# Shaping a nanobody against a SelB C-terminal domain

The target is a SelB C-terminal domain-containing protein from Micrococcales: HDPASAGLGPAEAGVAAVEDKLRVSPFVAPESRELDALGLGSTELAAAARLGRLLRLPDEVVLLPDAPARAMRVLAALEQPFTLSQARQALGTTRRVAVPLLEHLDARGWTRRVDGSLRHVVR

The starting nanobody, numbered sequentially along its chain: EVQLVESGGGQVETGGSLRLSCQASGSISSLDAMAWFRQRPGKEREFVATIFGKGGATTYGSSVKGRFTISRDNAKSTVYLQMNSLKPEDTAVYYCYAIDLYSESWGQGTQVTVSS

Predicted complex (target, then binder):
């Protein structure tokens, strides 16, 4: 028995589908309708997060657990400091995903806000 | 990208039944899922039911569970929504939806009207 795999039950197919999409496009998080169609409500997503399969961010944003580290590699290649718009474009994503992801990086101490709307990668 | 065509909508009295069909332009068992959504007048689209491509497992929205049944015929590339015990609040445009690795697709919608 693999406890991580066995813990999802009926949610396994939906989580696997989300993982596959995020492997192709790490910062293009599924929309609410996609999660619904894949049978993934808050209970299922909480279980996937507990098992380390998915990362939940505020505002129903779901990414892979390694997305923060991947984001840091992208953001470190930008000229410092950078704007939200520059980050969003470099990550190939939307404000819906970029804002909670950047706030997550700030909370980890991996990025820092500088002078209002700008951010800097912490070295 | 799969194309989806709904049919089977119409008008029915409260307590009645209708069966919706959605024909896909390609294999439905190779999709991640096919689903039905609906849009009631003045409301956002809401989830109704899903059938997974692999294995055919189903899930339902709470407002329709026990009354609606989603099913499929893989040979005809068709998904069905059997709607029983219809209520006026089930009046909506019903949309077929498909999702796979790279894309999502919507049908044009079919009107269901439940009169009292």
């Amino acid at each position: 028995h693999d406890p991580a795999s066995a813990g999802l039950g009926p949610a396994e197919a939906g989580v696997a589908a989300v993982e596959d999409k995020l492997r192709v496009s790490p910062f293009v998080a599924p929309e609410s309708r996609e999660l619904d169609a894949l049978g993934l409500g808050s209970t299922e997503l909480a279980a996937a997060a507990r098992l380390g399969r998915l990362l939940r961010l505020p505002d129903e944003v779901v990414l892979l657990p390694d997305a923060p580290a991947r984001a840091m590699r992208v953001l470190a290649a930008l000229e410092q400091p950078f704007t939200l718009s520059q980050a969003r474009q470099a990550l190939g994503t939307t404000r819906r995903v970029a804002v909670p992801l950047l706030e997550h990086l700030d909370a980890r101490g991996w990025t820092r806000r500088v002078d209002g709307s700008l951010r800097h990668v912490v070295r | 990208e799969v194309q989806l065509v709904e049919s089977g909508g119409g008008q029915v009295e409260t307590g009645g039944s209708l069966r919706l069909s959605c024909q896909a332009s390609g294999s439905i068992s190779s999709l991640d899922a096919m689903a039905w959504f609906r849009q009631r007048p003045g409301k956002e689209r809401e989830f109704v039911a899903t059938i997974f491509g692999k294995g055919g497992a189903t899930t339902y929205g709470s407002s329709v569970k026990g009354r609606f049944t989603i099913s499929r015929d893989n040979a005809k590339s068709t998904v069905y929504l059997q709607m029983n015990s219809l209520k006026p609040e089930d009046t909506a445009v019903y949309y077929c939806y498909a999702i796979d690795l790279y894309s999502e697709s919507w049908g044009q919608g079919t009107q269901v009207t439940v009169s009292s």

Plausible as they may look, all structures and binding effects here are computed predictions, not measurements.

## 1. D32->V, A33->L, T50->M

Bottom line on these replacements: much poorer predicted binding. In the starting template, T50 hydrogen-bonds to the backbone of target A37, A33 grazes target A37 and L38, and D32 rests against target A17. The mutant cannot be placed reliably. Methionine lacks threonine's hydroxyl, and both it and leucine may crowd the target.

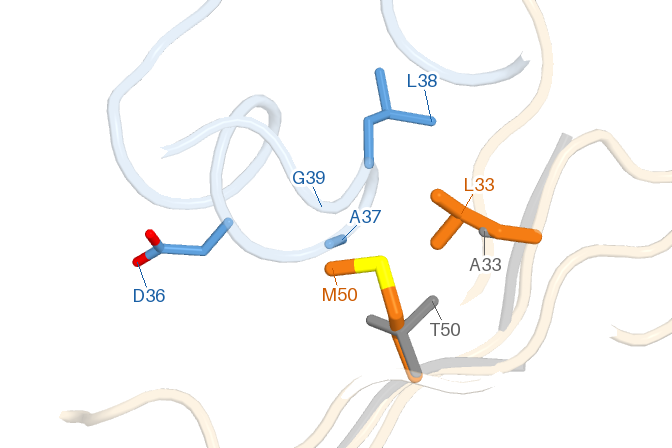
T50->M and A33->L on the template's pose near target A37 and L38, with old side chains gray, new ones orange and target residues blue. Dashes in these pictures mark polar contacts in a single prediction; the description keeps to bonds found in a majority of the models.

## 2. D32->E, Y97->V, I99->F

The sequence containing these replacements is predicted to bind far more loosely. E32 brings a negative charge close to target D20, and V97 loses the tyrosine's contact with target A37. F99 touches target E34 and A37, but apparently cannot offset the likely repulsion and lost packing.

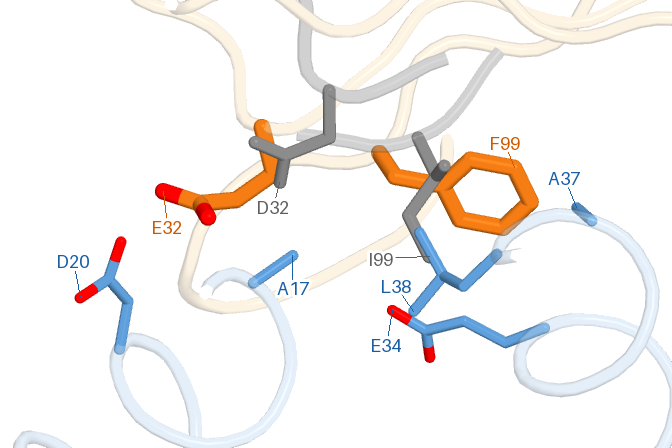
I99->F and D32->E with target A17, D20, E34 and A37.

## 3. A35->V, F52->L

According to the structural model, this pair sharply decreases binding. The template's A35 sits against target A37, while F52 covers target A13, G14 and L38. No trustworthy pose emerges. Valine may be too large for its spot, though the two effects cannot be separated here.

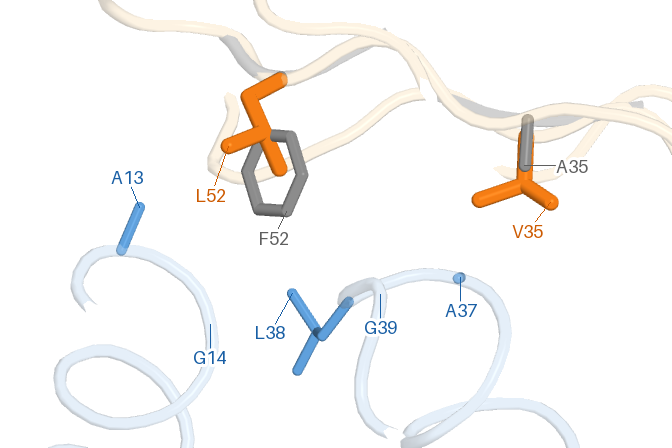
F52->L and A35->V on the template's pose near target A13, G14, A37 and L38.

## 4. D32->L, I99->L, Y102->L

Bottom line on the three leucines: improved predicted binding, making this mutant the template. L32 keeps target A17 and adds K21. L99 keeps target E34 and adds L38. L102 settles against target V24, which tyrosine only brushed.

Lysine and glutamate have hydrocarbon stems beneath their charged tips, so leucine can nestle against them too. Better nonpolar packing probably explains the gain, with the credit shared.

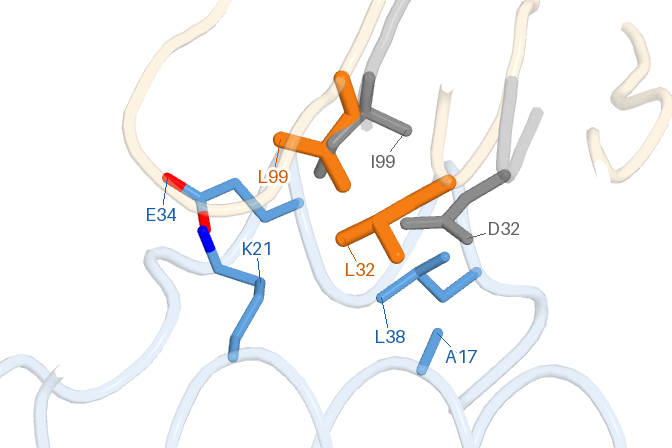
I99->L and D32->L with target A17, K21, E34 and L38.

## 5. L99->R, L101->Q

The sequence containing this pair is expected to bind much more weakly, and its pose is uncertain. L99 lay against target E34 and L38. L101 lay across target D20, K21 and V24, with a backbone hydrogen bond to K21. Polar side chains look tempting among those charges, but the surface seems to reward nonpolar packing.

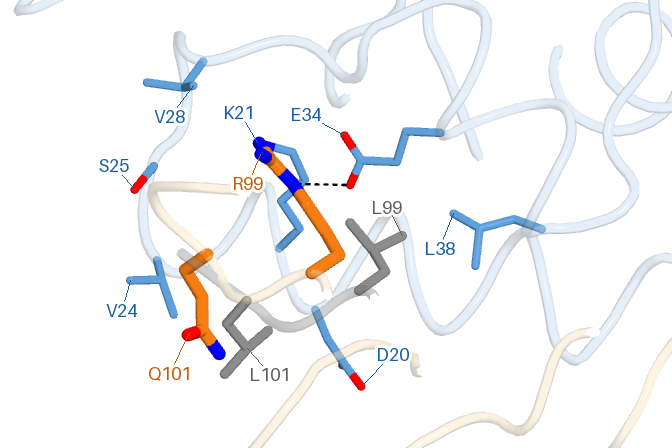
L99->R and L101->Q with target D20, K21, V24, E34 and L38.

## 6. Y97->L, L101->G

In the structural model, these replacements greatly decrease binding. L97 only skims target A37, and G101, with no side chain, loses its hold altogether. The pose shifts: L32 trades target K21 for L38 and L102 picks up K21, while F37 loses target D36 and F52 loses G14. The shortened side chains probably leave the nanobody poorly seated.

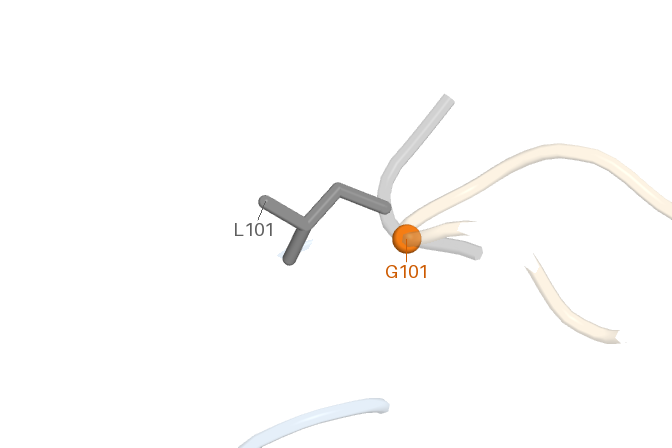
L101->G, with the old binder overlaid on the new pose and no target residue close enough to draw.

## 7. A33->F, G53->N, E104->D

Bottom line on this trio: far poorer predicted binding. F33 presses more fully against target A37 and L38, N53 makes no lasting contact, and D104 keeps the salt bridge to target R33 but not the packing.

Elsewhere, K54 gains a salt bridge to target D20 and W106 meets target R33. However, F37, Y97 and L99 lose target D36, A37 and L38, respectively. The new contacts seem to come at the expense of more useful ones.

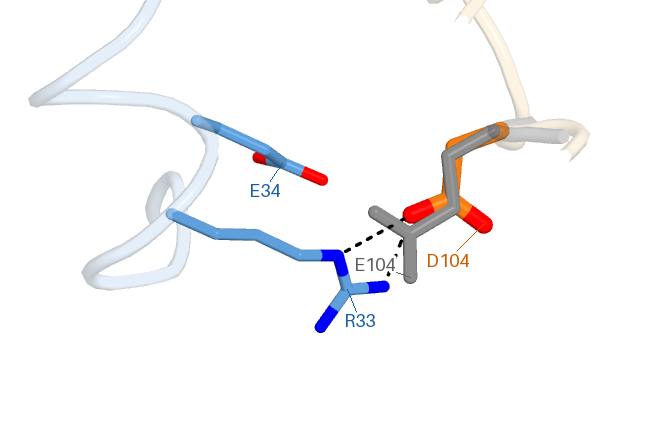
E104->D with target R33 and E34.

## 8. F52->L, A57->I

The sequence containing these replacements is predicted to bind more tightly and becomes the template. L52 keeps target A13 and L38 but gives up G14, while I57 lightly touches target P10 and A13. The nanobody's A33 and A35 now lie against target A37 as F37 and F47 lose it, and T59 meets target G39.

This suggests a better overall seating. F52->L also appeared in mutant 3, which casts suspicion on A35->V there, although the templates differ.

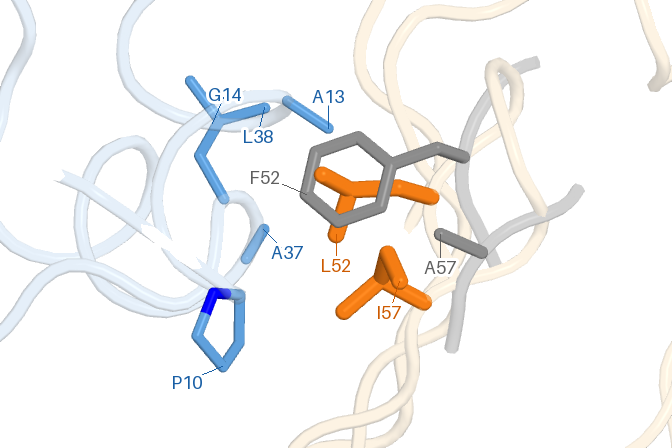
F52->L and A57->I with target P10, A13, G14 and L38.

## 9. L32->D, L101->S, E104->D

According to the structural model, these replacements substantially decrease binding. D32 loses target K21 and only grazes A17 and L38. S101 retains just a faint touch on target K21. D104 again holds the salt bridge to target R33 without the packing. Shorter, polar side chains appear to leave too much surface uncovered.

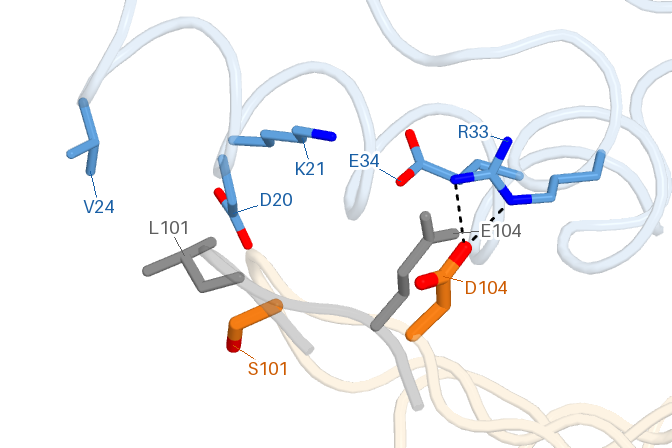
E104->D and L101->S with target D20, K21, V24, R33 and E34.

## 10. Y97->L, L99->E

Bottom line on this pair: much poorer predicted binding, with no dependable pose. The template's Y97 spans target R33 and A37, which leucine may be too short to do. E99 would put a negative charge beside target E34 and nonpolar L38, an unpromising match for either.

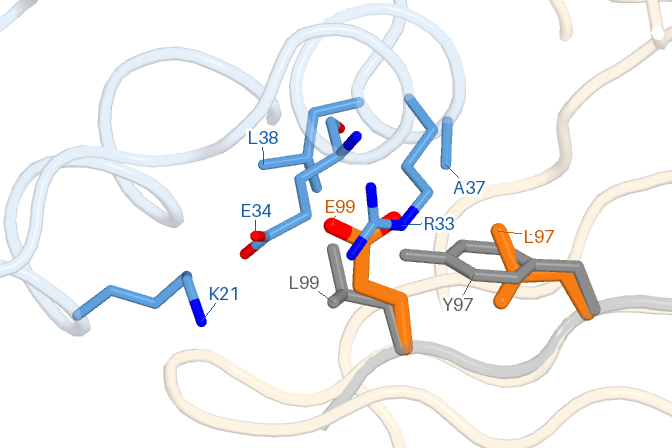
L99->E and Y97->L on the template's pose near target R33, E34, A37 and L38.

## 11. A33->V, T50->E

The sequence containing these replacements is expected to bind far more loosely, and the model cannot settle on a placement. Both original residues touch target A37. Valine adds bulk there, while glutamate swaps a small hydrogen-bonding side chain for a long, charged one that is probably costly to bury.

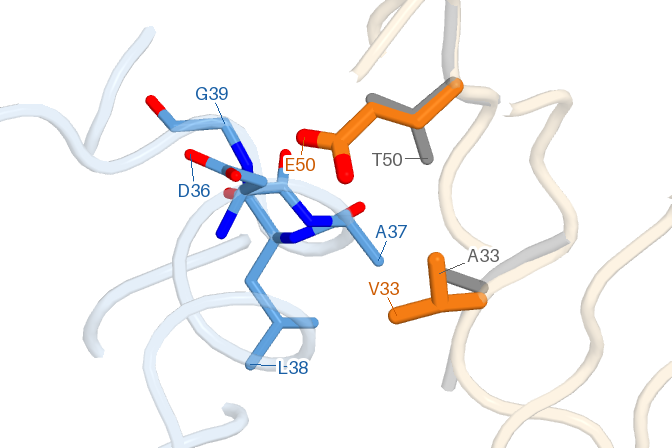
T50->E and A33->V on the template's pose near target D36, A37 and L38.

## 12. T50->S, L52->E

The structural model has this pair decreasing binding steeply, leaving the pose unresolved. Serine keeps a hydroxyl but lacks the threonine methyl that may help it fit target A37. Glutamate would bring charge onto nonpolar target A13 and L38, so serine cannot be judged alone.

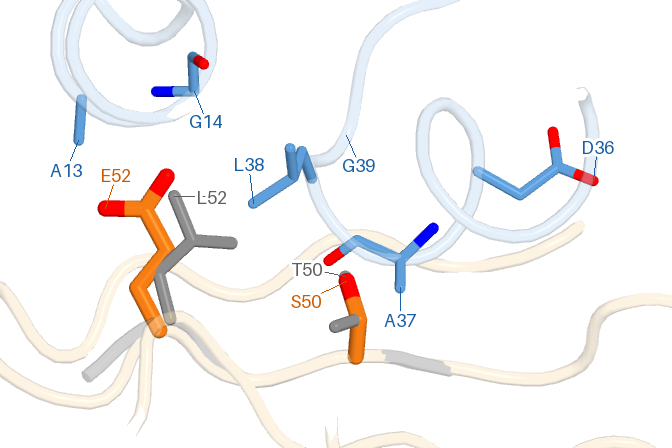
L52->E and T50->S on the template's pose near target A13, A37 and L38.

## 13. L52->S, I57->G, L99->F

Bottom line on these three: far poorer predicted binding and no reliable placement. Serine and glycine remove nonpolar cover from around target A13. Phenylalanine puts a rigid ring where leucine fitted against target E34 and L38. Either lost packing or poor shape could be responsible.

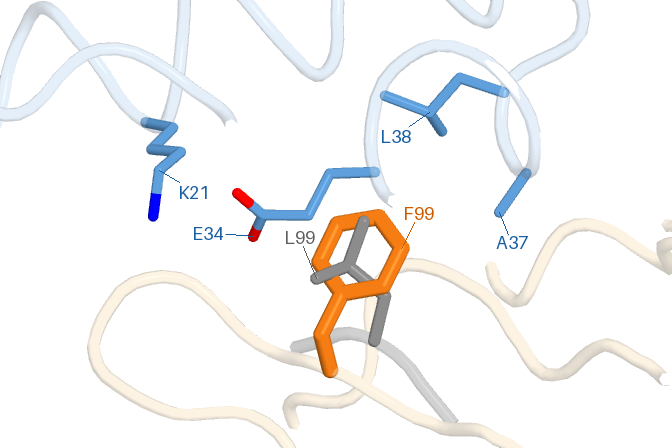
L99->F with target K21, E34, A37 and L38.

## 14. I57->P, S103->R

The sequence containing this pair is predicted to bind about as tightly as the template, which stays in place. P57 rests against target A13, and position 103 makes no lasting contact as serine or arginine. A33 and A35 lose target A37 and Y97 loses target R33, evidently at little net cost.

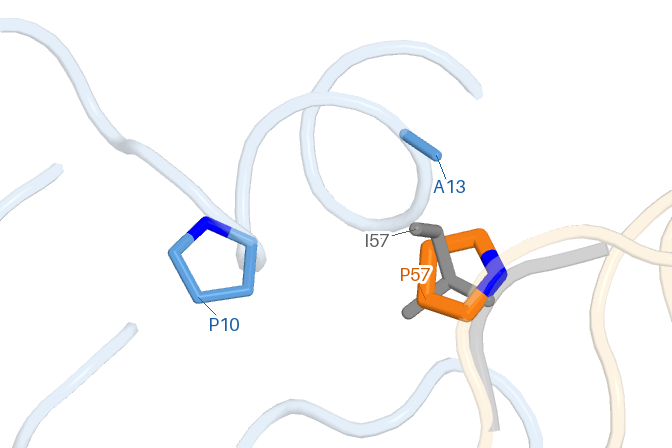
I57->P with target P10 and A13.

## 15. L32->F, L101->F, E104->V

According to the structural model, this trio greatly decreases binding. The nanobody adopts a different pose in which none of the new residues holds a contact. The leucines' grip around target K21 is gone, as is the salt bridge to target R33. Being hydrophobic is apparently not enough without the matching shape.

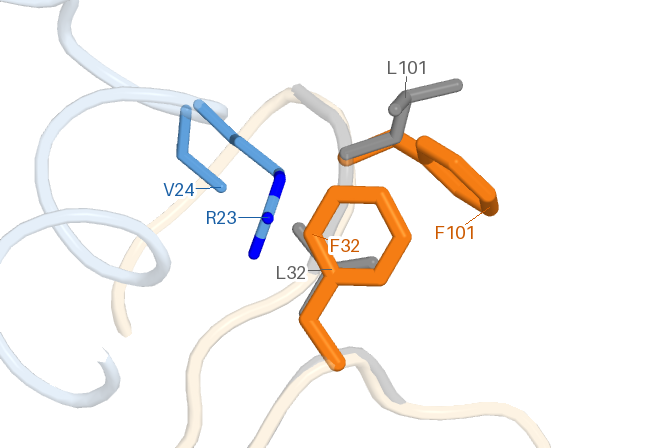
L101->F and L32->F near target R23 and V24, with the old binder overlaid on the new pose.

## 16. L52->M, L99->W

Bottom line on these replacements: much poorer predicted binding, without a credible pose. Both template leucines touch target L38. Methionine is a modest change, so tryptophan's bulk is the likelier problem, though neither is tested alone.

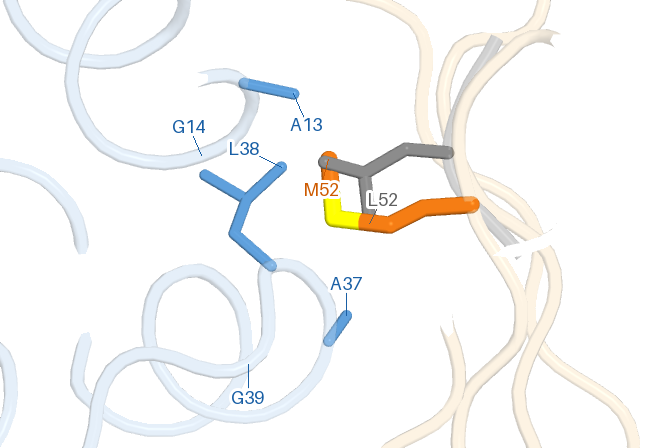
L52->M with target A13, G14 and L38.

## 17. L32->F, L52->S

The sequence containing this pair is expected to bind far more weakly, and its placement is unclear. Phenylalanine may fit awkwardly against target A17 and K21, while serine offers little to target A13 and L38.

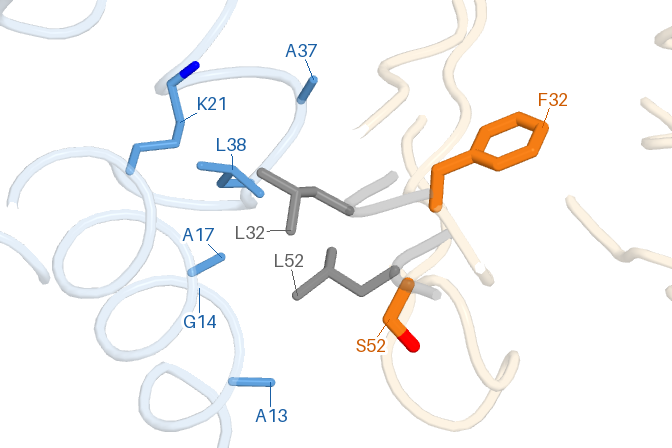
L52->S and L32->F on the template's pose near target A13, A17, K21 and L38.

## 18. T50->V, L102->N

In the structural model, these replacements decrease binding by a wide margin. V50 still touches target A37 but has no hydroxyl to bond with its backbone. N102 only brushes target V24. The contacts lost elsewhere match those lost harmlessly in mutant 14, which points toward the missing hydrogen bond, the weaker V24 packing, or both.

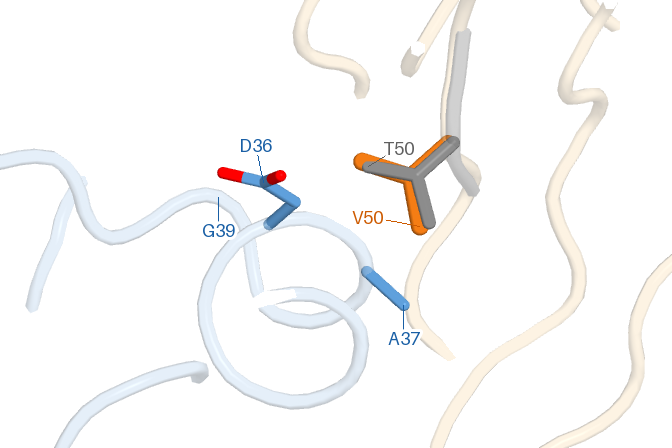
T50->V with target D36, A37 and G39.

## What this target wants

The best design is mutant 8, carrying D32->L, F52->L, A57->I, I99->L and Y102->L. It is predicted to bind far better than the starting nanobody, with a confidently modelled interface.

Its sequence: EVQLVESGGGQVETGGSLRLSCQASGSISSLLAMAWFRQRPGKEREFVATILGKGGITTYGSSVKGRFTISRDNAKSTVYLQMNSLKPEDTAVYYCYALDLLSESWGQGTQVTVSS

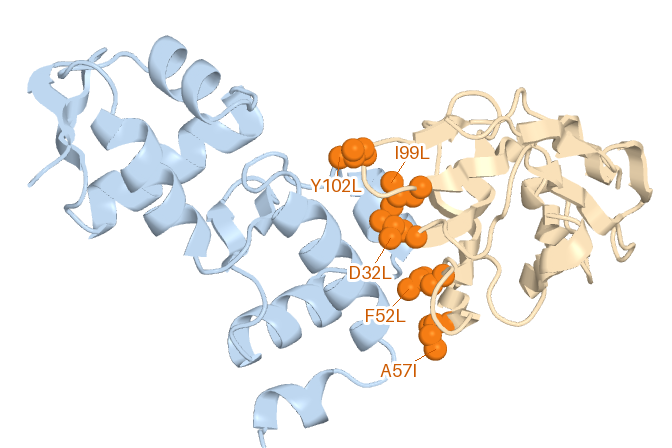
The final complex, with the target pale blue, the nanobody pale orange and side chains that differ from the start as orange spheres.

The predictions favor leucine over the target's helical surface: nanobody position 32 against target A17 and K21, 52 against A13 and L38, 99 against E34 and L38, 101 across D20, K21 and V24, and 102 against V24.

Around target A37, they favor small alanines at nanobody positions 33 and 35, threonine at 50 for its hydrogen bond, and tyrosine at 97. E104 supplies packing and a salt bridge to target R33, despite sitting near target E34. Framework residues F37 and F47, never varied, cover target D36. Positions 57 and 103 look more forgiving.

The predictions argue against crowding target A37, putting large rings at 32, 99 or 101, or trading the leucines for small, polar or charged residues. Because every mutant combines replacements, these preferences are inferences from the overall pattern.